Interviewer: What is the target?

Designer: An antibiotic biosynthesis monooxygenase from Tessaracoccus antarcticus.

Interviewer: The target sequence is: MDHMGQRIMGVVTAHVAPEREEEFLAGIREILAGEKPDGFLRYEVLRGRDGLWLIHSVWRDREAMSALRAQGKTPAALMLLDRVGATHSHDLFTIEVST

The starting antibody Fv is: VH: EVQLVQSGAEVKKPGESLKISCKGSGYTFTDYYIGWVRQMPGKGLEWMGFIDPEESDTNYAPSFQGQVTISADKSISTAYLQWSSLKASDTAMYYCARSIYPYYPPNYASWGQGTLVTVSS VL: DIQMTQSPSSLSASVGDRVTITCRASQSYNIEVAWYQQKPGKAPKLLIYADDILKSGVPSRFSGSGSGTDFTLTISSLQPEDFATYYCQQSYGLQSTFGQGTKVEIK

Predicted structure:
Amino acid sequence: MDHMGQRIMGVVTAHVAPEREEEFLAGIREILAGEKPDGFLRYEVLRGRDGLWLIHSVWRDREAMSALRAQGKTPAALMLLDRVGATHSHDLFTIEVST
Amino acid sequence: EVQLVQSGAEVKKPGESLKISCKGSGYTFTDYYIGWVRQMPGKGLEWMGFIDPEESDTNYAPSFQGQVTISADKSISTAYLQWSSLKASDTAMYYCARSIYPYYPPNYASWGQGTLVTVSS
Amino acid sequence: DIQMTQSPSSLSASVGDRVTITCRASQSYNIEVAWYQQKPGKAPKLLIYADDILKSGVPSRFSGSGSGTDFTLTISSLQPEDFATYYCQQSYGLQSTFGQGTKVEIK
Repeated sequence: MDHMGQRIMGVVTAHVAPEREEEFLAGIREILAGEKPDGFLRYEVLRGRDGLWLIHSVWRDREAMSALRAQGKTPAALMLLDRVGATHSHDLFTIEVST
Repeated sequence: EVQLVQSGAEVKKPGESLKISCKGSGYTFTDYYIGWVRQMPGKGLEWMGFIDPEESDTNYAPSFQGQVTISADKSISTAYLQWSSLKASDTAMYYCARSIYPYYPPNYASWGQGTLVTVSS
Repeated sequence: DIQMTQSPSSLSASVGDRVTITCRASQSYNIEVAWYQQKPGKAPKLLIYADDILKSGVPSRFSGSGSGTDFTLTISSLQPEDFATYYCQQSYGLQSTFGQGTKVEIK
């Protein structure tokens, strides 16, 4: 039996006004240009229709994600979303199958 | 909609035990930490601690460590605050609150309505 | 133990006034500050987190600032509905502390 925790995907659903999209993307690129925390695997930012955006973050396991956030610093993505006035929601998923 | 619904007001005597509850709905309960905040009559807010409901890990403010027990039952999306022996000085309003972001301890964006606990001889 | 000293304990101001409330942390390393509003008989409401980030839905007349150990909530033009008690909250790691509160009364 594999004792490693399963990978976790964080999904942020956001609506960003057209006039704030350039600022949003610049902020995202700044976050991605920084050093990656231990256990962070990948990030995807998807543009949808009608101001919809998805942010996918993939983590090695729940423990890695929890330990980073237990440092007490506000997540950079949360600050950015509120700075640009985006409405947003957050969901976590366990990745059961991938290629 | 995110909701935290607390159990009703309590009137108790010193030395009695008490367990009050906070039921979360409208979100995945185990993804968010639940904090407890005390407000004594006419006084300010006091942070008591929080629980990670998934792991049942707790963190207490130093002044509350050993004075109360924070717990959760994730099968019914409920957090608890518990005293084994109440004191008159425990008379206060008690709020539960959910963190603003998954697995992130501070910054309480969603609050319960409060539970008034009155302890008098 | 980190403590937050909030001042003033109370103030009276007129509608339209600029109001400033301050908090001082007993330590300066790795802290973030949030601000809450509480009206009588109600649960607190988050206004500002991470020092200066305005929570969605909060009026833009509220702002936060600060550095080191000194943090400030400003209401740029006080409105009648701003009559309330305001609390700062600091956080570092897994610990948190509220200030003692500032009661704002409208003249």

Where is the site?

Designer: It spans a helix-and-loop stretch from Arg62 to Ala86, plus strand residues including His90 and Leu92. Antibody residues carry HC or LC, for heavy or light chain, and are numbered sequentially along each; unmarked residues are the target's. Every structure and binding effect here is a computational prediction, not a measurement.

Interviewer: HC Asp31, in CDR-H1, rests against Leu92. With HC D31F alone, would binding stay the same?

Designer: No, it is predicted to fall sharply. No reliable pose emerges, so I can only suspect the ring is too bulky.

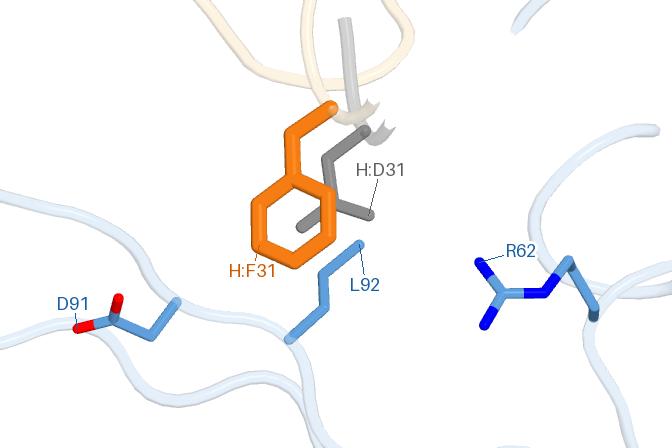
HC D31F near Arg62, Asp91 and Leu92, with the old side chain gray, the new orange and target residues blue. In every panel, a dashed line is a polar contact in that particular model; some don't hold up in repeat predictions, and the text doesn't count them.

Interviewer: Take HC Y104L, LC E32Q and LC G93Y together. HC Tyr104 and LC Glu32 hydrogen-bond to Thr74, and LC Gly93 to the Gln71 backbone. Does this variant lose affinity?

Designer: Yes, predicted affinity drops, and the pose is uncertain. Disturbing that hydrogen-bond network may hurt, but no single mutation can be blamed.

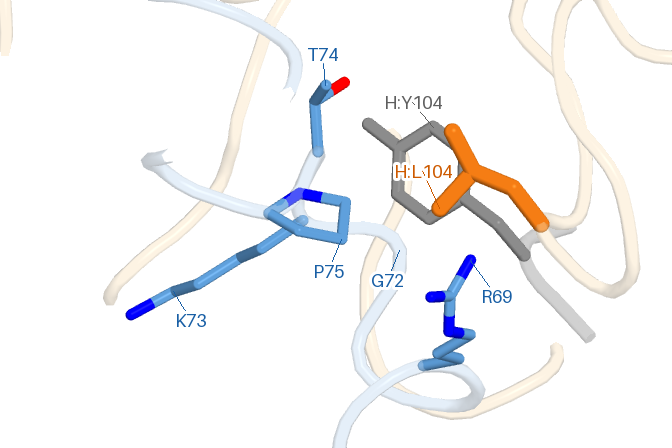
HC Y104L beside Arg69 and the Gly72–Pro75 loop.

Interviewer: LC Leu94, in CDR-L3, touches Ala70. LC L94H: keep or toss?

Designer: Toss; modelled binding worsens. Without a dependable pose, the cause is unclear.

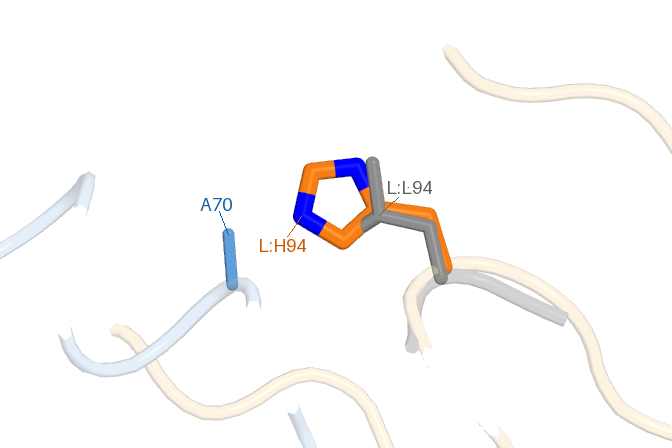
LC L94H beside Ala70.

Interviewer: Now HC Y103R, LC Y49G and LC L94I. HC Tyr103 contacts Arg62, Met65 and Leu92; framework LC Tyr49 contacts Thr74, Leu78 and Asp82; LC Leu94 touches Ala70. Would binding hold?

Designer: No, it is predicted to plunge, with no settled pose. Losing the tyrosines' packing and hydrogen bonds, or putting arginine beside Arg62, could be responsible.

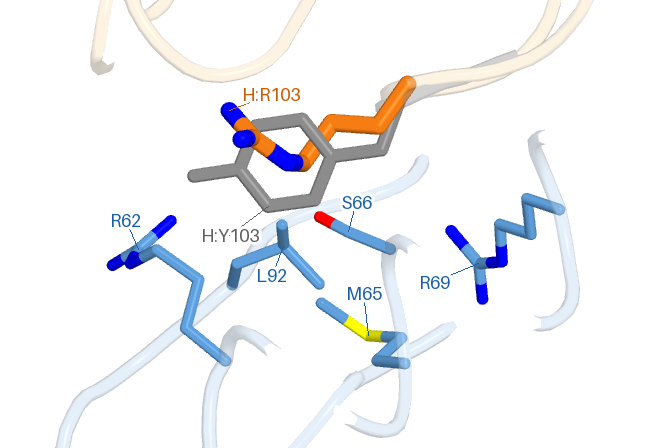
HC Y103R laid onto the earlier pose, near Arg62, Met65, Arg69 and Leu92.

Interviewer: Back to HC Asp31, against Leu92. Does HC D31V lose affinity?

Designer: No, it gains predicted affinity and becomes the incumbent, our best so far. Valine still touches Leu92, and HC Thr28 gains a hydrogen bond to Asp91. A compact nonpolar group probably suits this leucine better than a charge or a large ring.

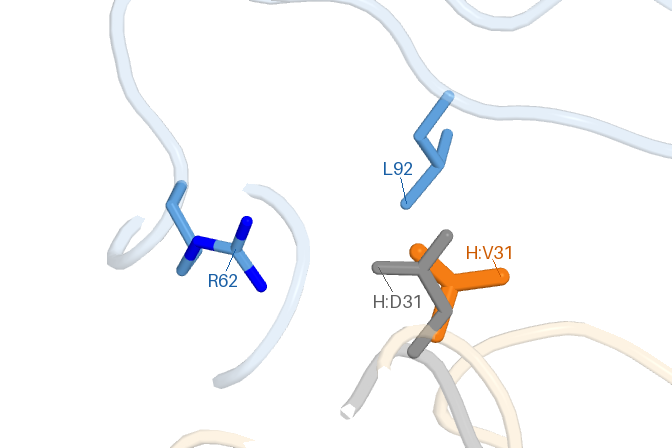
HC D31V with Arg62 and Leu92.

Interviewer: HC Thr28 hydrogen-bonds to Asp91, HC Tyr32 to the His90 backbone, and HC Tyr101, in CDR-H3, touches Arg69, Pro75, Leu78 and His90. HC T28S, Y32D and Y101W together: keep or toss?

Designer: Keep all three; predicted binding improves greatly, making this the incumbent. HC Ser28 retains the Asp91 bond, HC Asp32 hydrogen-bonds to His90, and HC Trp101 lies against Val12, Pro75, Leu78 and Leu81. LC Ser56 also gains a backbone bond to Asp82. This variant alone cannot divide the credit.

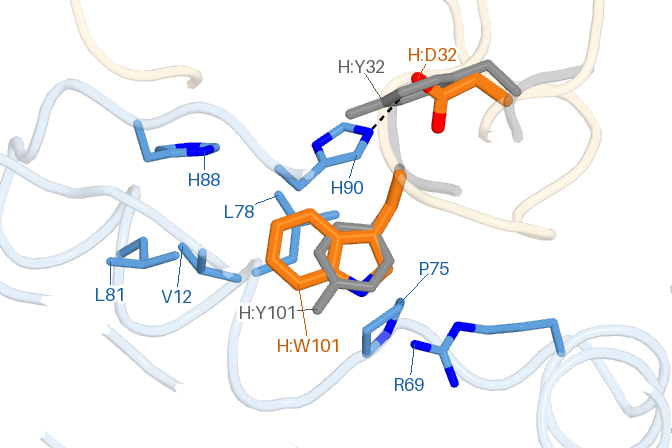
HC Y101W and Y32D among Val12, Pro75, Leu78, Leu81 and His90.

Interviewer: If HC W101Y, replacing that tryptophan against Val12, Pro75, Leu78 and Leu81, were the only difference from the incumbent, would binding stay the same?

Designer: No, computed binding falls steeply. Tyrosine touches only Leu78 and His90. The larger indole seems needed to fill this hydrophobic patch.

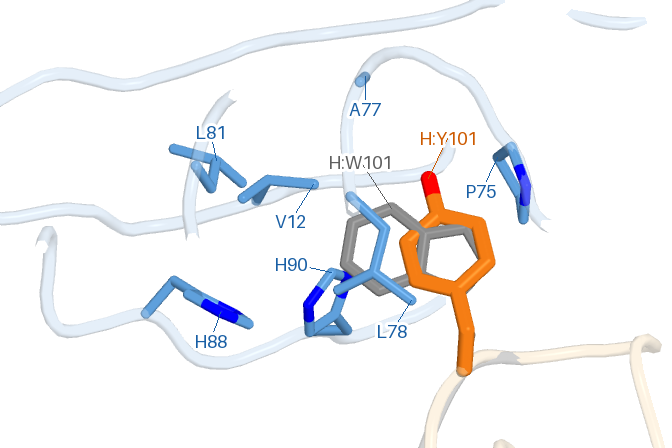
HC W101Y with Val12, Pro75, Leu78, Leu81 and His90.

Interviewer: Does LC L94V, at the leucine touching Ala70, lose affinity?

Designer: No, predicted affinity is roughly preserved, and the incumbent stays. Valine makes no lasting contact, so the Ala70 contact appears dispensable.

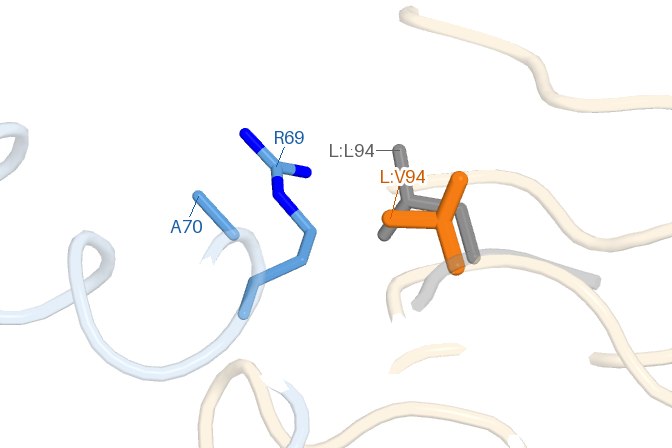
LC L94V near Arg69 and Ala70.

Interviewer: LC Ser56, in CDR-L2, hydrogen-bonds to Asp82 and the Ala86 backbone. LC S56D: keep or toss?

Designer: Toss; modelled binding is far worse. The pose is unreliable, but repulsion from Asp82 is plausible.

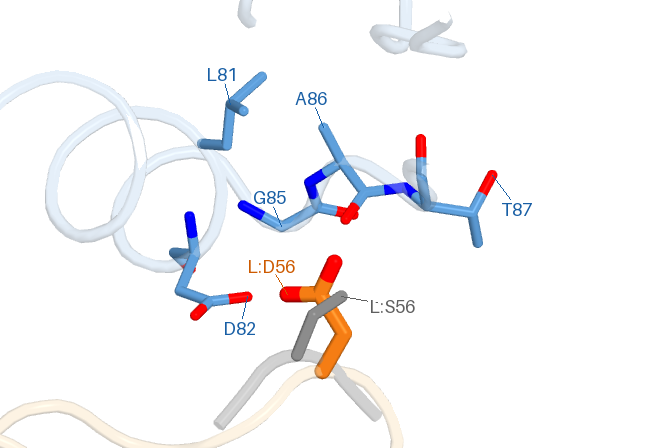
LC S56D laid onto the earlier pose, near Asp82, Gly85 and Ala86.

Interviewer: With LC S56K replacing that same serine instead, would binding be unchanged?

Designer: No, it is predicted to decrease. Lysine bonds to the Gly85 backbone and lies along Ala86 and Thr87, but serine's bonds disappear. Since both charges fare worse, a small neutral residue probably fits best.

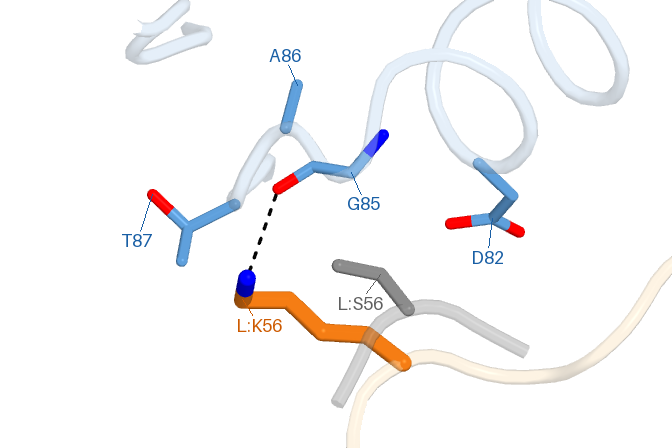
LC S56K with Asp82, Gly85, Ala86 and Thr87.

Interviewer: HC Val31 touches Asp91 and Leu92, HC Tyr33 grazes Ser66, and LC Leu94 meets Ala70. Does combining HC V31D, HC Y33E and LC L94H lose affinity?

Designer: Yes, predicted affinity is lost. HC Glu33 forms a salt bridge with Arg69, which LC His94 also touches. However, HC Asp31 sits near the like-charged Asp91 and LC Ser56 loses its bonds, which may outweigh the bridge.

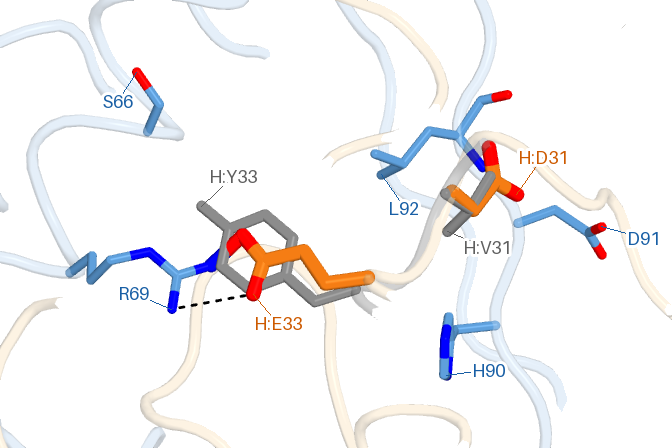
HC V31D and Y33E with Ser66, Arg69, Asp91 and Leu92.

Interviewer: HC Glu55, in CDR-H2, has no persistent target contact. HC E55D: keep or toss?

Designer: Keep; predicted binding improves, and this becomes the incumbent. The shorter aspartate makes no persistent contact either, so contacts don't explain the gain.

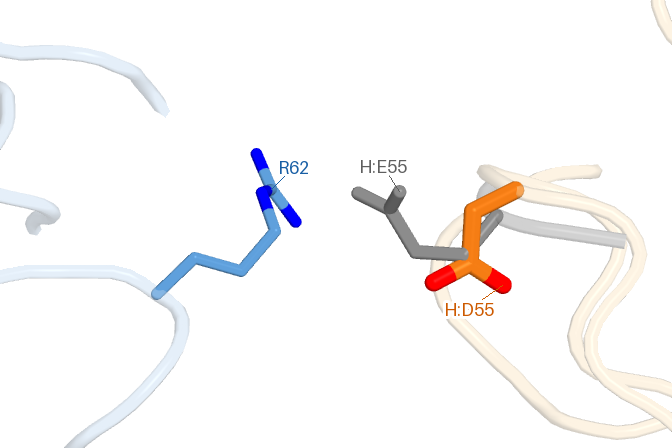
HC E55D near Arg62.

Interviewer: LC Leu94 now has no stable contact. With only LC L94W, would binding stay the same?

Designer: No, it is expected to decrease. Tryptophan reaches Arg69, but HC Tyr104 loses Leu78. As histidine also fared worse and valine was tolerated, rings here may disturb neighboring contacts.

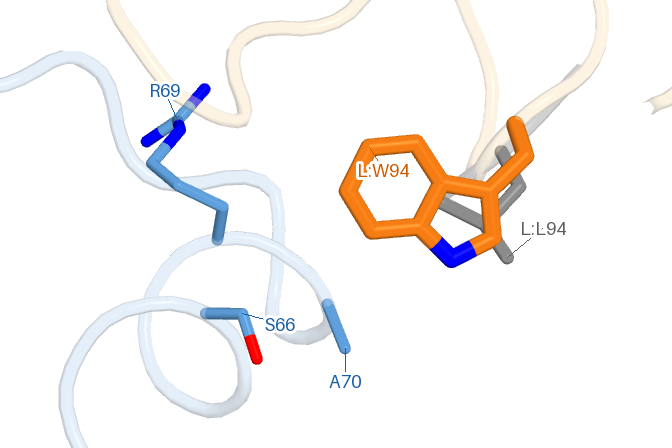
LC L94W with Ser66, Arg69 and Ala70.

Interviewer: Consider HC V31D, HC Y104F and LC N30D. HC Val31 touches Asp91 and Leu92; HC Tyr104 bonds to Thr74 and touches Pro75 and Leu78; LC Asn30 has no regular partner. Is affinity lost?

Designer: Yes, the predicted loss is large. LC Asp30 gains a salt bridge with Lys73, but HC Phe104, lacking the hydroxyl, trades tyrosine's contacts for a backbone bond to Arg69. HC Asp31 again lies near Asp91. Either heavy-chain mutation could contribute.

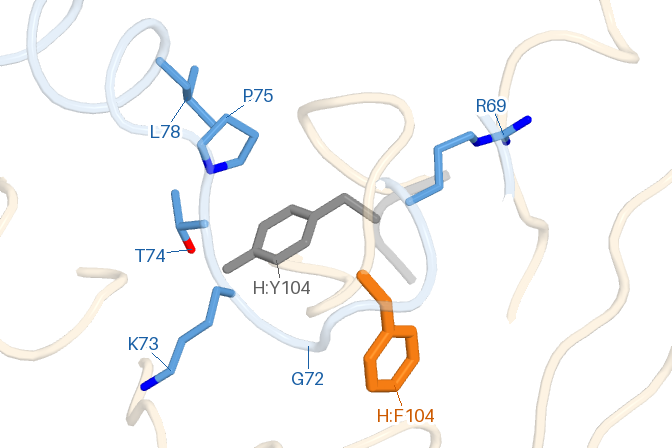
HC Y104F with Arg69, Thr74, Pro75 and Leu78.

Interviewer: And HC V31D alone, at that valine beside Asp91 and Leu92: keep or toss?

Designer: Toss; computed binding worsens, though less than with the previous combination. Aspartate bonds to the Leu92 backbone, but HC Ser28 loses its bond to Asp91. Repulsion from Asp91 is the likely cost.

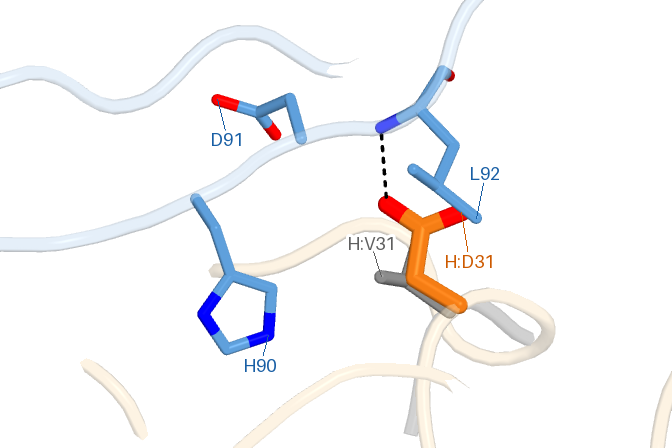
HC V31D with His90, Asp91 and Leu92.

Interviewer: HC Asp32 touches and hydrogen-bonds to His90. With only HC D32N, would binding stay the same?

Designer: No, it is predicted to drop sharply. Asparagine holds no lasting contact. The side chains are similar in size, so His90 seems to favor the charged carboxylate as a partner.

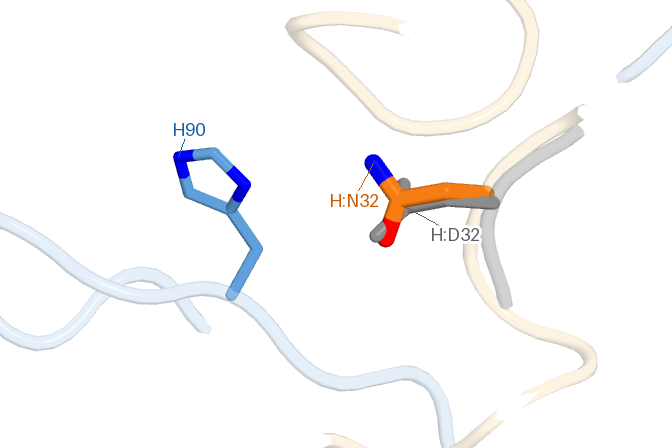
HC D32N beside His90.

Interviewer: Which design is best overall?

Designer: The one carrying HC T28S, D31V, Y32D, E55D and Y101W, with the light chain unchanged. Its modelled interface is confident, and its predicted binding is far better than the start's.

Its sequence is: VH: EVQLVQSGAEVKKPGESLKISCKGSGYSFTVDYIGWVRQMPGKGLEWMGFIDPEDSDTNYAPSFQGQVTISADKSISTAYLQWSSLKASDTAMYYCARSIWPYYPPNYASWGQGTLVTVSS VL: DIQMTQSPSSLSASVGDRVTITCRASQSYNIEVAWYQQKPGKAPKLLIYADDILKSGVPSRFSGSGSGTDFTLTISSLQPEDFATYYCQQSYGLQSTFGQGTKVEIK

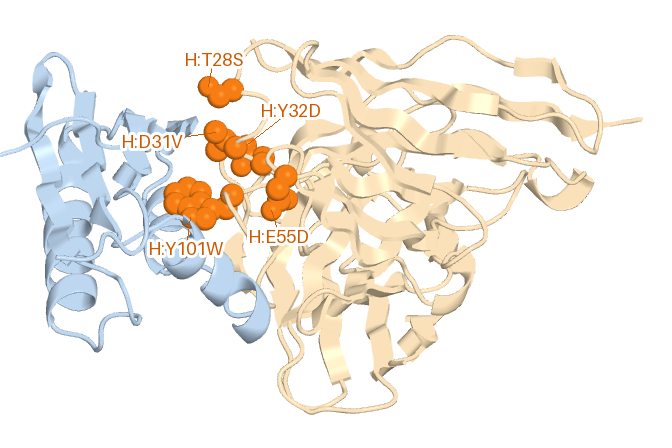
The final complex, with the target pale blue, the binder pale orange and side chains that differ from the start as orange spheres.

Interviewer: What does this target want from a binder?

Designer: The predictions favor tryptophan at HC 101 against Val12, Pro75, Leu78 and Leu81, aspartate at HC 32 for His90, and compact, nonpolar valine at HC 31 on Leu92. They favor small, neutral serine at LC 56 beside Asp82 and, for unclear reasons, aspartate at HC 55.

HC Tyr103, HC Tyr104, LC Glu32 and LC Tyr49 supply hydrogen bonds to Arg62, Thr74 and Asp82 and look worth retaining, though they change only in combinations. The predictions disfavor acidic residues at HC 31 and LC 56, near the target's aspartates, as well as lysine at LC 56 and aromatic rings at HC 31 or LC 94.